The target is a nuclear transport factor 2 family protein from an unclassified Zoogloea.

Target sequence: MNDRELQQLRAEVADLAARRDIHQALNHYMRGQDRLLPETQRLAFHPDAWVDCGLFAGPAAAFIDFAQGFLAACDASQHLIGQVSITLDGRKAKGEVYFIAHHRITENGEKKDLFVAGRYHDEYEDRGQGWKIARRKEIVDWARTDAAADAFLKDQPALHLAARGELG

Starting minibinder sequence: SAREELRQLAKEQARLRKLVASGEIKDPAERERAYQRQPAIFKEIKQLAKENGLPLFPYIFDMFRFVFSN

Predicted starting complex, target first:
């Protein structure tokens, strides 16, 4: 293998590794939120990362405290990643990440499902320890609240129903 | 009343979020206190609603209204 071929291979591996690392950061964020694991969620971010989510603006550490507090008040949540578009530029990257987020909430004994769907406009950086989120802006595309309609699940003894927490 | 206190906390969060996002806080210690106040406000809202038998989520939705009312 000549030097040109080796350089081409190294560039291809670096591109693939960046995309893998970024997707892992996205998974850490979503799983950390849904399983109420703040240290897992923190793995998604550089220590000085900035987050703007409408209700909150500030450093990632304070955002995680805010978000974990909100999610712990929910009966359940599920944040699903959709289309991920990443543009790499050296040790920096930009991304657009589609998501749908479900939250089960209870108001006055009435169970409701709150859906928020949108996109993250992200900046990512590799600072020598892998790629992580440096900046995140949440764009809300749509939202809705419905009355819960899944009480029939309790009548299905063969189902493995979720509980809150890491392995629930 | 507890309902009025909850509304005032929701207003405080919306104002604080706007202030932080504006970048107007120049003193680093003041910025750090503002960052930490946001999750603290949310904890206070949760506790006050619980203590008074009030639903939590109407006041979370009020925070949205106050953020976007200007």

All structures and binding effects described here are computed predictions, not laboratory measurements.

## Step 1: P39Y

The starting design is the first parent, the best design so far against which edits are compared. P39Y replaces a proline in binder helix 2 that rests against target D65 and F66. The edit is predicted to impair binding severely and is dropped. The variant has no reliable placement on the target, possibly because tyrosine is too large for the space proline occupies.

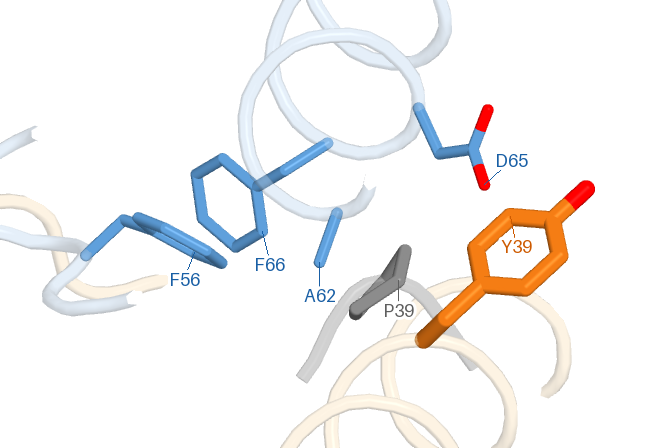
P39Y is overlaid on the parent's pose, with the old side chain in gray, the new one in orange, and target F56, A62, D65 and F66 in blue. Each close-up shows one of several predicted models, with close polar atoms joined by dashes; the text counts only contacts that most of the models share.

## Step 2: Q13N, R17F and F57L

In binder helix 1, Q13 hydrogen-bonds to the target L55 backbone and touches F66. Binder R17 forms a salt bridge with target D52, hydrogen-bonds to the G54 backbone and lies along G54 to A57. In helix 3, F57 meets target F70, I105 and E107. The variant scores far below the parent and is discarded. No dependable complex emerges. Lost polar anchoring by helix 1 is a plausible cause, but the edits cannot be separated.

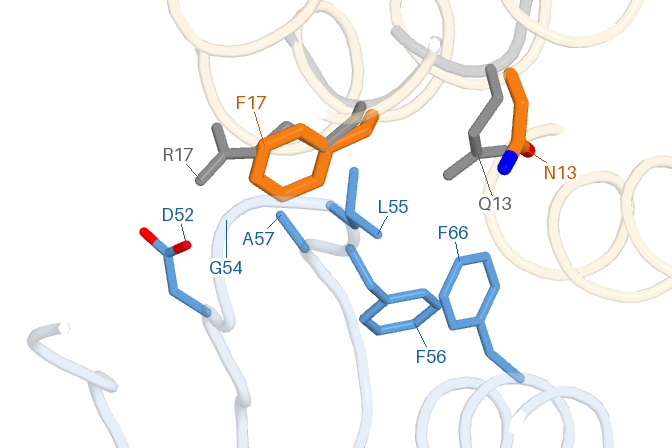
R17F and Q13N are overlaid on the parent's pose near target D52, G54 to A57, and F66.

## Step 3: Y35N

Binder Y35, in helix 2, lies against target W50, G58 and P59. The predicted effect of asparagine is strongly negative, so tyrosine stays. The bound arrangement becomes uncertain. A short polar amide probably cannot replace the broad ring that covers this tryptophan and proline surface.

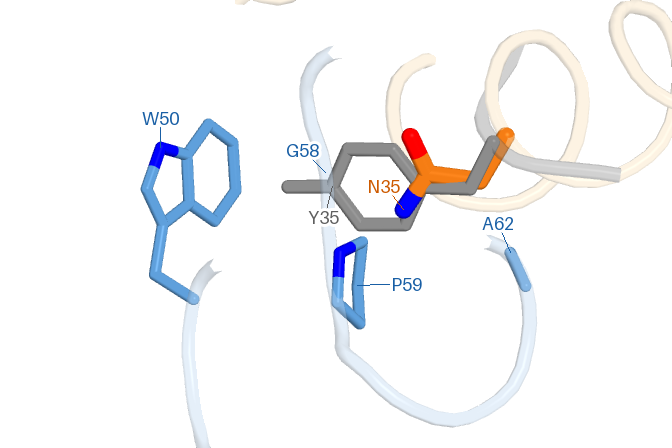
Y35N is overlaid on the parent's pose beside target W50, G58, P59 and A62.

## Step 4: K46L and F64H

Binder K46, in helix 2, hydrogen-bonds to the target G69 backbone, and F64, in helix 3, contacts target L55. Together the edits are predicted to impair binding greatly, and neither is kept. L46 only grazes target F70, and H64 has no lasting contact. Binder F61 gains target V116, but binder F42 and F57 lose target G69 and E107, respectively. The missing hydrogen bond and reduced nonpolar cover may both contribute.

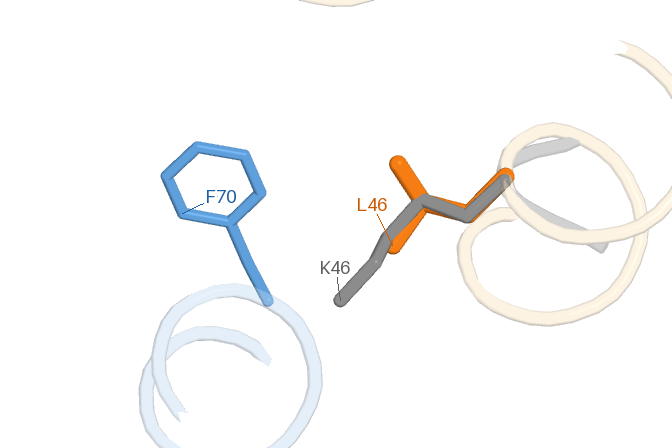
K46L is shown near target F70, with the parent overlaid on the new pose.

## Step 5: Q13W and R17F

Aromatic rings replace binder Q13, which bonds to the target L55 backbone, and R17, which bonds to target D52 and G54. The pair scores far below the parent and is rejected. No trustworthy binding mode is found. Phenylalanine cannot reproduce arginine's polar bonds, and tryptophan may crowd the target loop, though neither edit is tested alone.

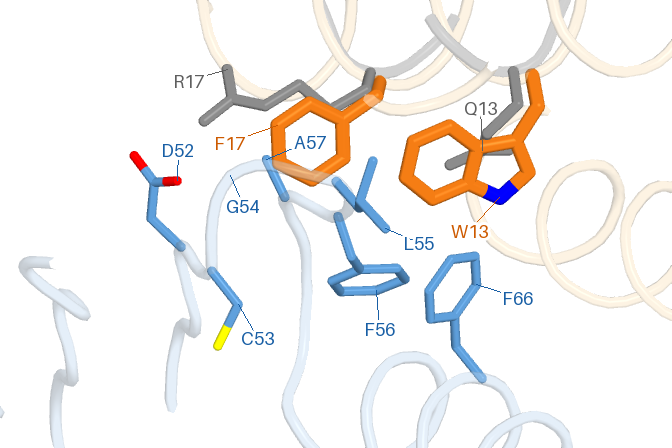
R17F and Q13W are overlaid on the parent's pose beside target D52 to A57 and F66.

## Step 6: F42Y, F57I and F61M

Binder F42, in helix 2, sits against target F66, G69 and F70. In helix 3, F57 contacts target F70, I105 and E107, while binder F61 brushes E107. The predicted effect is negative, and the parent stands. Y42 retains only target F66, I57 leaves target F70 while gaining K112, T145 and a backbone hydrogen bond to E107, and M61 reaches target A143. Binder K46 also loses its bond to target G69. The gains apparently do not offset lost contact with the target helix.

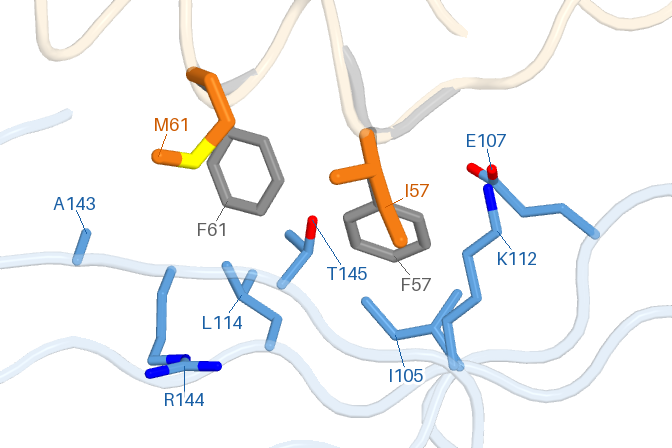
F57I and F61M are shown near target I105, E107, K112, A143 and T145, with the parent overlaid on the new pose.

## Step 7: R17T and F57N

Small polar residues replace binder R17, the salt-bridge partner of target D52, and binder F57, which covers target F70, I105 and E107. Binding is predicted to be heavily impaired, and the edits are dropped. The variant cannot be positioned with confidence. Threonine is probably too short to reach D52, and asparagine is a poor match for a largely nonpolar patch.

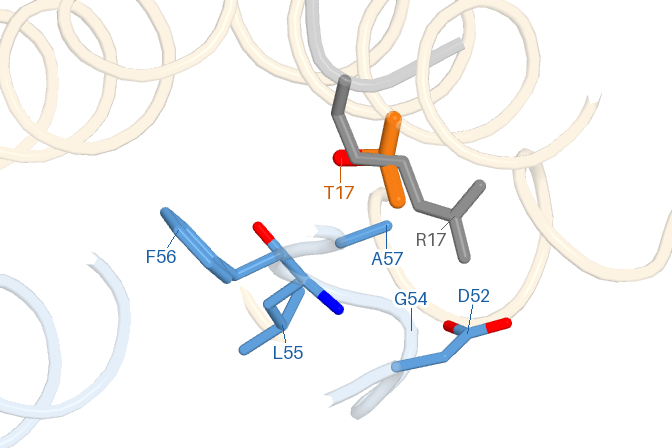
R17T is shown with target D52 and G54 to A57.

## Step 8: F42L

Leucine replaces binder F42, whose ring meets F66, G69 and F70 on the target helix. This edit scores far above the parent and is carried forward. L42 touches the same residues, so the contacts alone do not explain the gain. A smaller nonpolar side chain may fit more comfortably between the target rings, consistent with the reduced contact of the larger tyrosine in step 6.

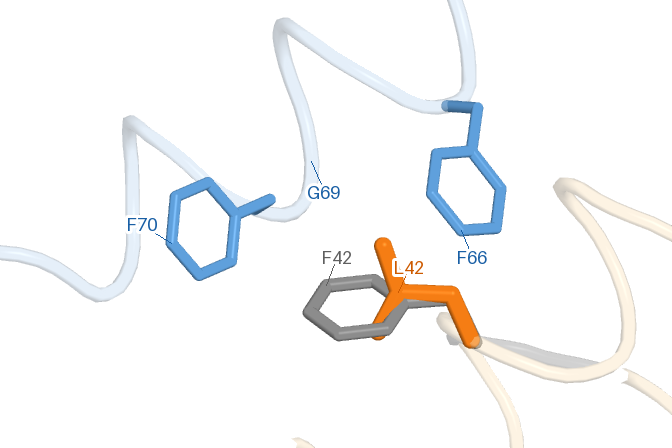
F42L is shown with target F66, G69 and F70.

## Step 9: V67I

Binder V67, near the end of helix 3, makes only glancing contact with target G54. Isoleucine leaves predicted binding essentially unchanged and is not adopted in this step. I67 reaches target L55, but this added nonpolar contact seems to be worth little by itself.

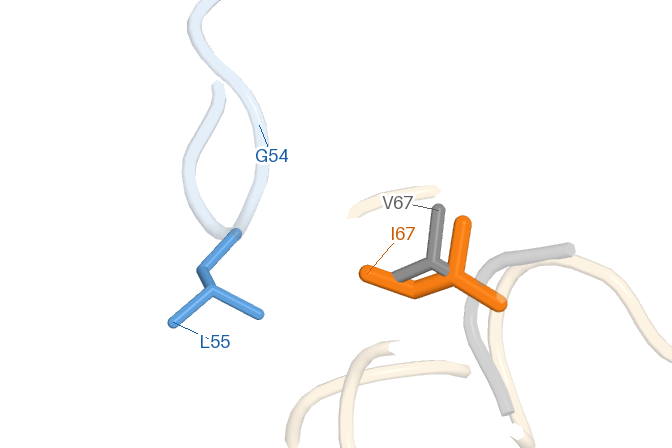
V67I is shown with target G54 and L55.

## Step 10: L19K

Binder L19, in helix 1, has no persistent contact with the target. The lysine variant scores about level with the parent, which is retained. K19 also stays clear of the target, which probably explains why the added charge is tolerated.

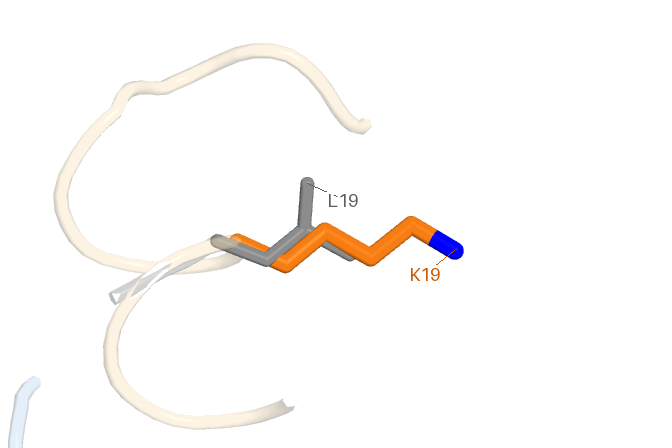
L19K is shown, with no target residue near enough to draw.

## Step 11: R17Y and K43R

In the parent, binder R17 pairs with target D52, bonds to the G54 backbone and touches L55 and F56. Binder K43, in helix 2, has no stable target partner. The edits are predicted to improve binding, and both enter the parent. Y17 hydrogen-bonds to target D52 and lies across it and G54 to A57, although binder Q13 loses target F66. R43 remains unengaged, so tyrosine, combining a broad ring with a polar tip, is the likelier contributor, though it is not tested alone.

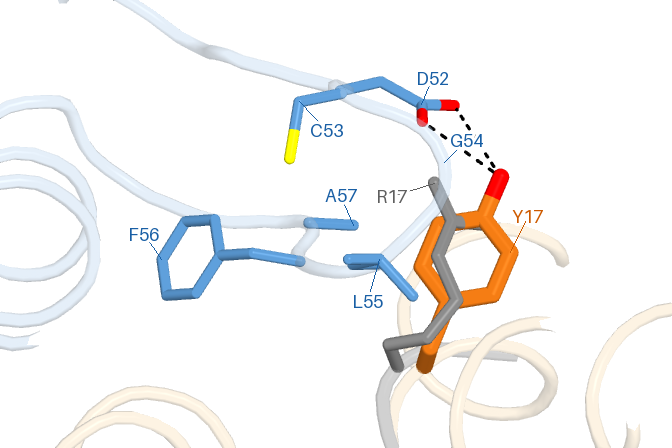
R17Y is shown with target D52 to A57.

## Step 12: F57M, V67I and F68Y

These edits all fall in binder helix 3. F57 now contacts target F70, A73, C74, I105 and E107, V67 skims target G54 and L55, and F68 has no consistent contact. The predicted effect is positive, and the variant becomes the parent. M57 keeps target F70, I105 and E107, I67 meets target L55, and Y68 hydrogen-bonds to the target G54 backbone. Because V67I alone is neutral in step 9, the gain may come from the new hydroxyl, methionine's flexible fit or the combination.

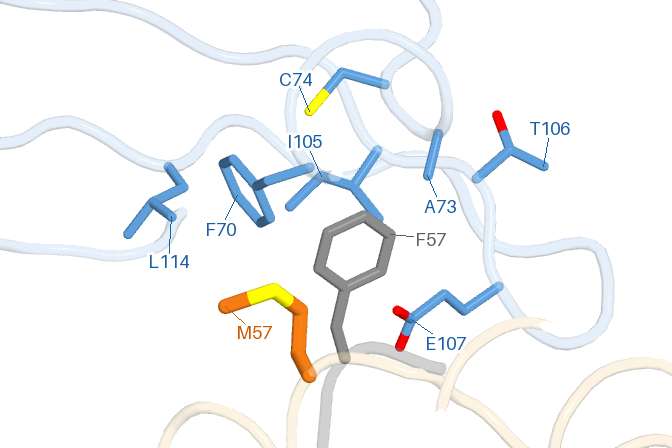
F57M is shown with target F70, A73, C74, I105 and E107.

## Step 13: Q38M and F61M

Binder Q38, in helix 2, rests on target F56 and hydrogen-bonds to the A57 backbone, while binder F61 lightly touches target T145. The variant scores far below the parent and is set aside. M38 keeps F56 but cannot form the hydrogen bond, and M61 is disengaged. Binder R43 gains a salt bridge to target D65, yet binder L42 and M57 lose target G69 and I105, respectively. Losing the glutamine amide is a likely cause, although F61M may share the cost.

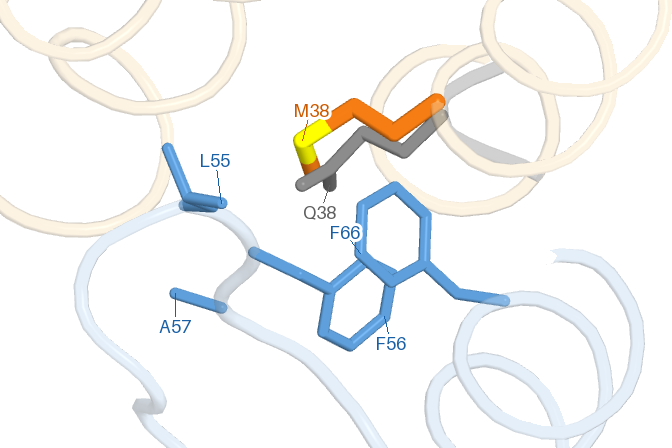
Q38M is shown with target L55, F56, A57 and F66.

## Step 14: Y17F and P39L

Y17F removes the binder hydroxyl that bonds to target D52, and P39L enlarges the residue facing target D65 and F66. The predicted effect is sharply negative, leaving the parent in place. No convincing bound structure is obtained. Leucine may crowd the target helix, as proposed for tyrosine in step 1, and the lost hydrogen bond may add to the penalty.

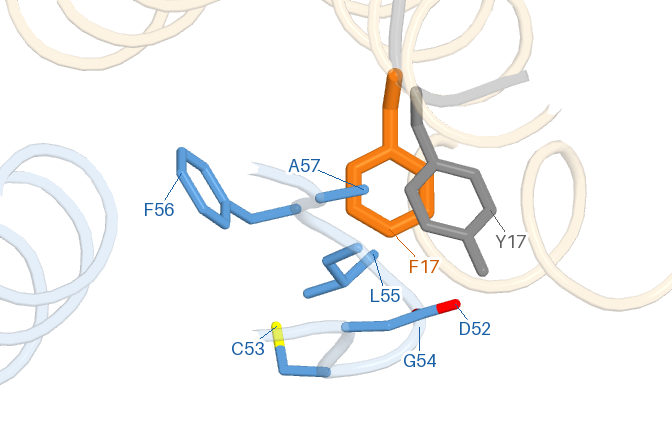
Y17F is overlaid on the parent's pose beside target D52 to A57.

## Step 15: G53T and L56K

Binder G53, in the loop before helix 3, makes no sustained target contact, and binder L56, in that helix, just reaches target F70 and A73. The edits are predicted to impair binding severely and are discarded. Neither new side chain engages the target, and the binder shifts. Its L42 loses target G69 and F70, while its C-terminal backbone bonds to target H79 and Y29. Losing glycine's flexibility or placing a charge near a nonpolar surface could disturb the arrangement of the helices.

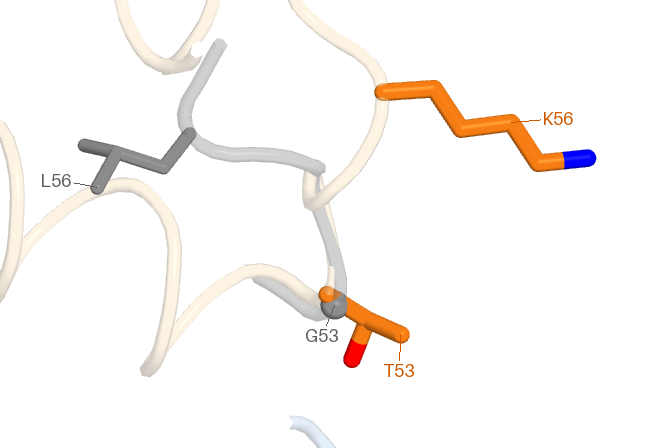
L56K and G53T are shown with the parent overlaid on the new pose and no target residue close enough to draw.

## Step 16: R7E and F64A

Binder R7, in helix 1, has no regular target contact, whereas binder F64 leans on target L55. The predicted effect is neutral, and the parent is unchanged. E7 stays unengaged, A64 hardly reaches L55, and binder M63 loses L55 too. The F64 ring thus appears dispensable here, which suggests that the penalty in step 4 reflects K46L or histidine itself more than the loss of phenylalanine.

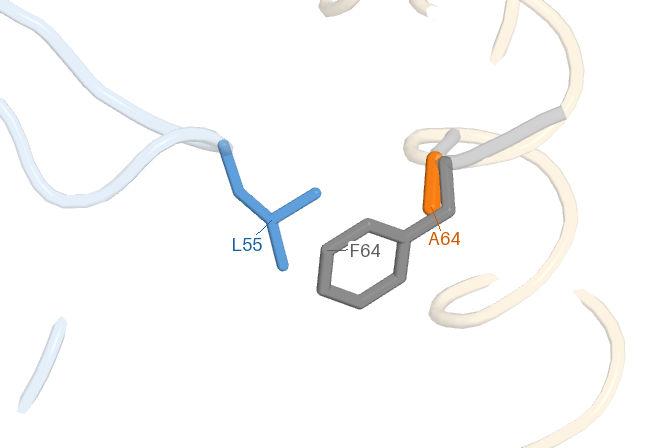
F64A is shown with target L55.

## Step 17: Y17P, V20P and Y68F

Binder Y17 bonds to target D52 and covers G54 to A57, binder V20 contacts target W50 and A57, and binder Y68 bonds to the target G54 backbone. This combination scores far below the parent and is not kept. Its position on the target is unresolved. The prolines probably disrupt helix 1, and the hydroxyls that bond to D52 and G54 are also gone.

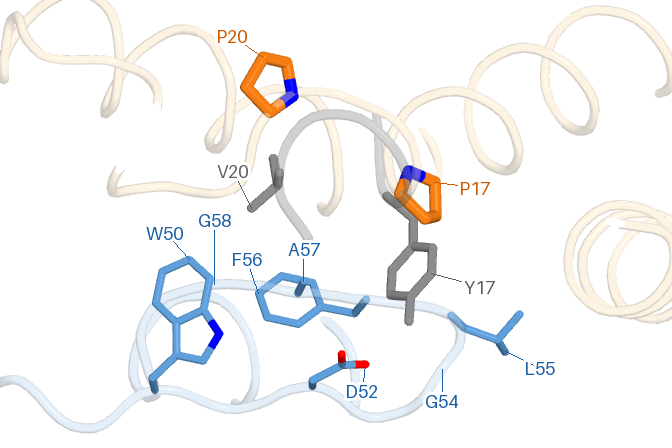
Y17P and V20P are overlaid on the parent's pose near target W50, D52 and G54 to G58.

## Step 18: Y17F and L56P

Binder Y17, the hydrogen-bond partner of target D52, is edited together with binder L56, which marginally contacts target F70 and A73. The pair is predicted to impair binding and is rejected. F17 covers the same residues as tyrosine but lacks the bond to D52, and P56 only grazes target A73. Binder F61 gains target I105 and L114, while binder P55 loses target E107. The result is consistent with a useful hydroxyl at position 17, although proline may also alter the start of helix 3.

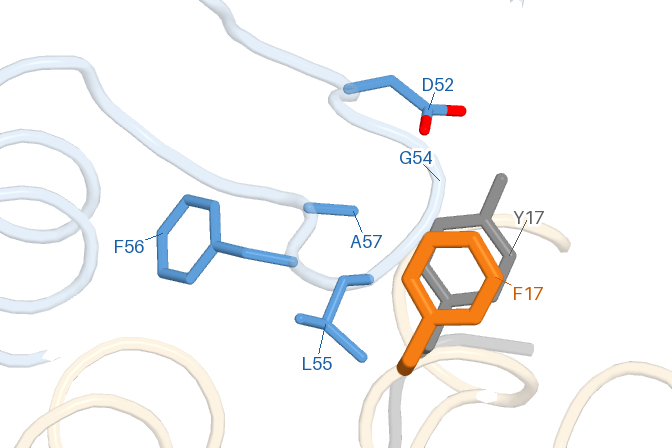
Y17F is shown with target D52 and G54 to A57.

## The final design and the target's preferences

The best design comes from step 12 and carries R17Y, F42L, K43R, F57M, V67I and F68Y. It scores far above the starting design, and its interface is predicted with confidence.

Final sequence: SAREELRQLAKEQARLYKLVASGEIKDPAERERAYQRQPAILREIKQLAKENGLPLMPYIFDMFRFIYSN

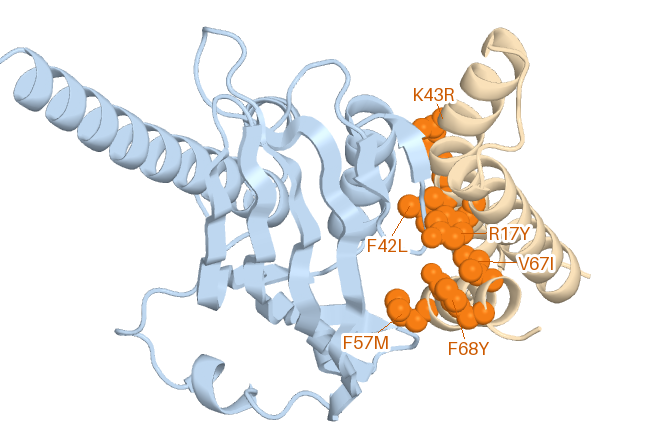
The final complex is shown with the target in pale blue, the binder in pale orange and side chains that differ from the start as orange spheres.

Along target D52 to A57, the predictions favor side chains that combine close packing with hydrogen bonds. Binder Y17 bonds to target D52, while binder Q13, Q38 and Y68 bond to the backbone of target L55, A57 and G54, respectively. Support for these polar groups comes from combined edits, so their individual contributions remain uncertain.

At target W50 and P59, the predictions favor the ring of binder Y35, with V20 also covering W50. Against the target helix from D65 to F70, they favor a compact proline at binder position 39 and leucine over an aromatic ring at 42, the clearest single gain, with K46 bonding to the target G69 backbone. Nonpolar methionine at binder position 57 suits target F70 and I105. Binder positions 7, 19, 64 and 67 tolerate at least some change.

The predictions argue against bulk at position 39, a small polar residue at 35, removal of hydrogen-bonding groups at 17, 38 or 46, and prolines within helix 1. They also favor preserving binder G53 and L56, where edits accompany poorer predicted binding despite little direct contact with the target.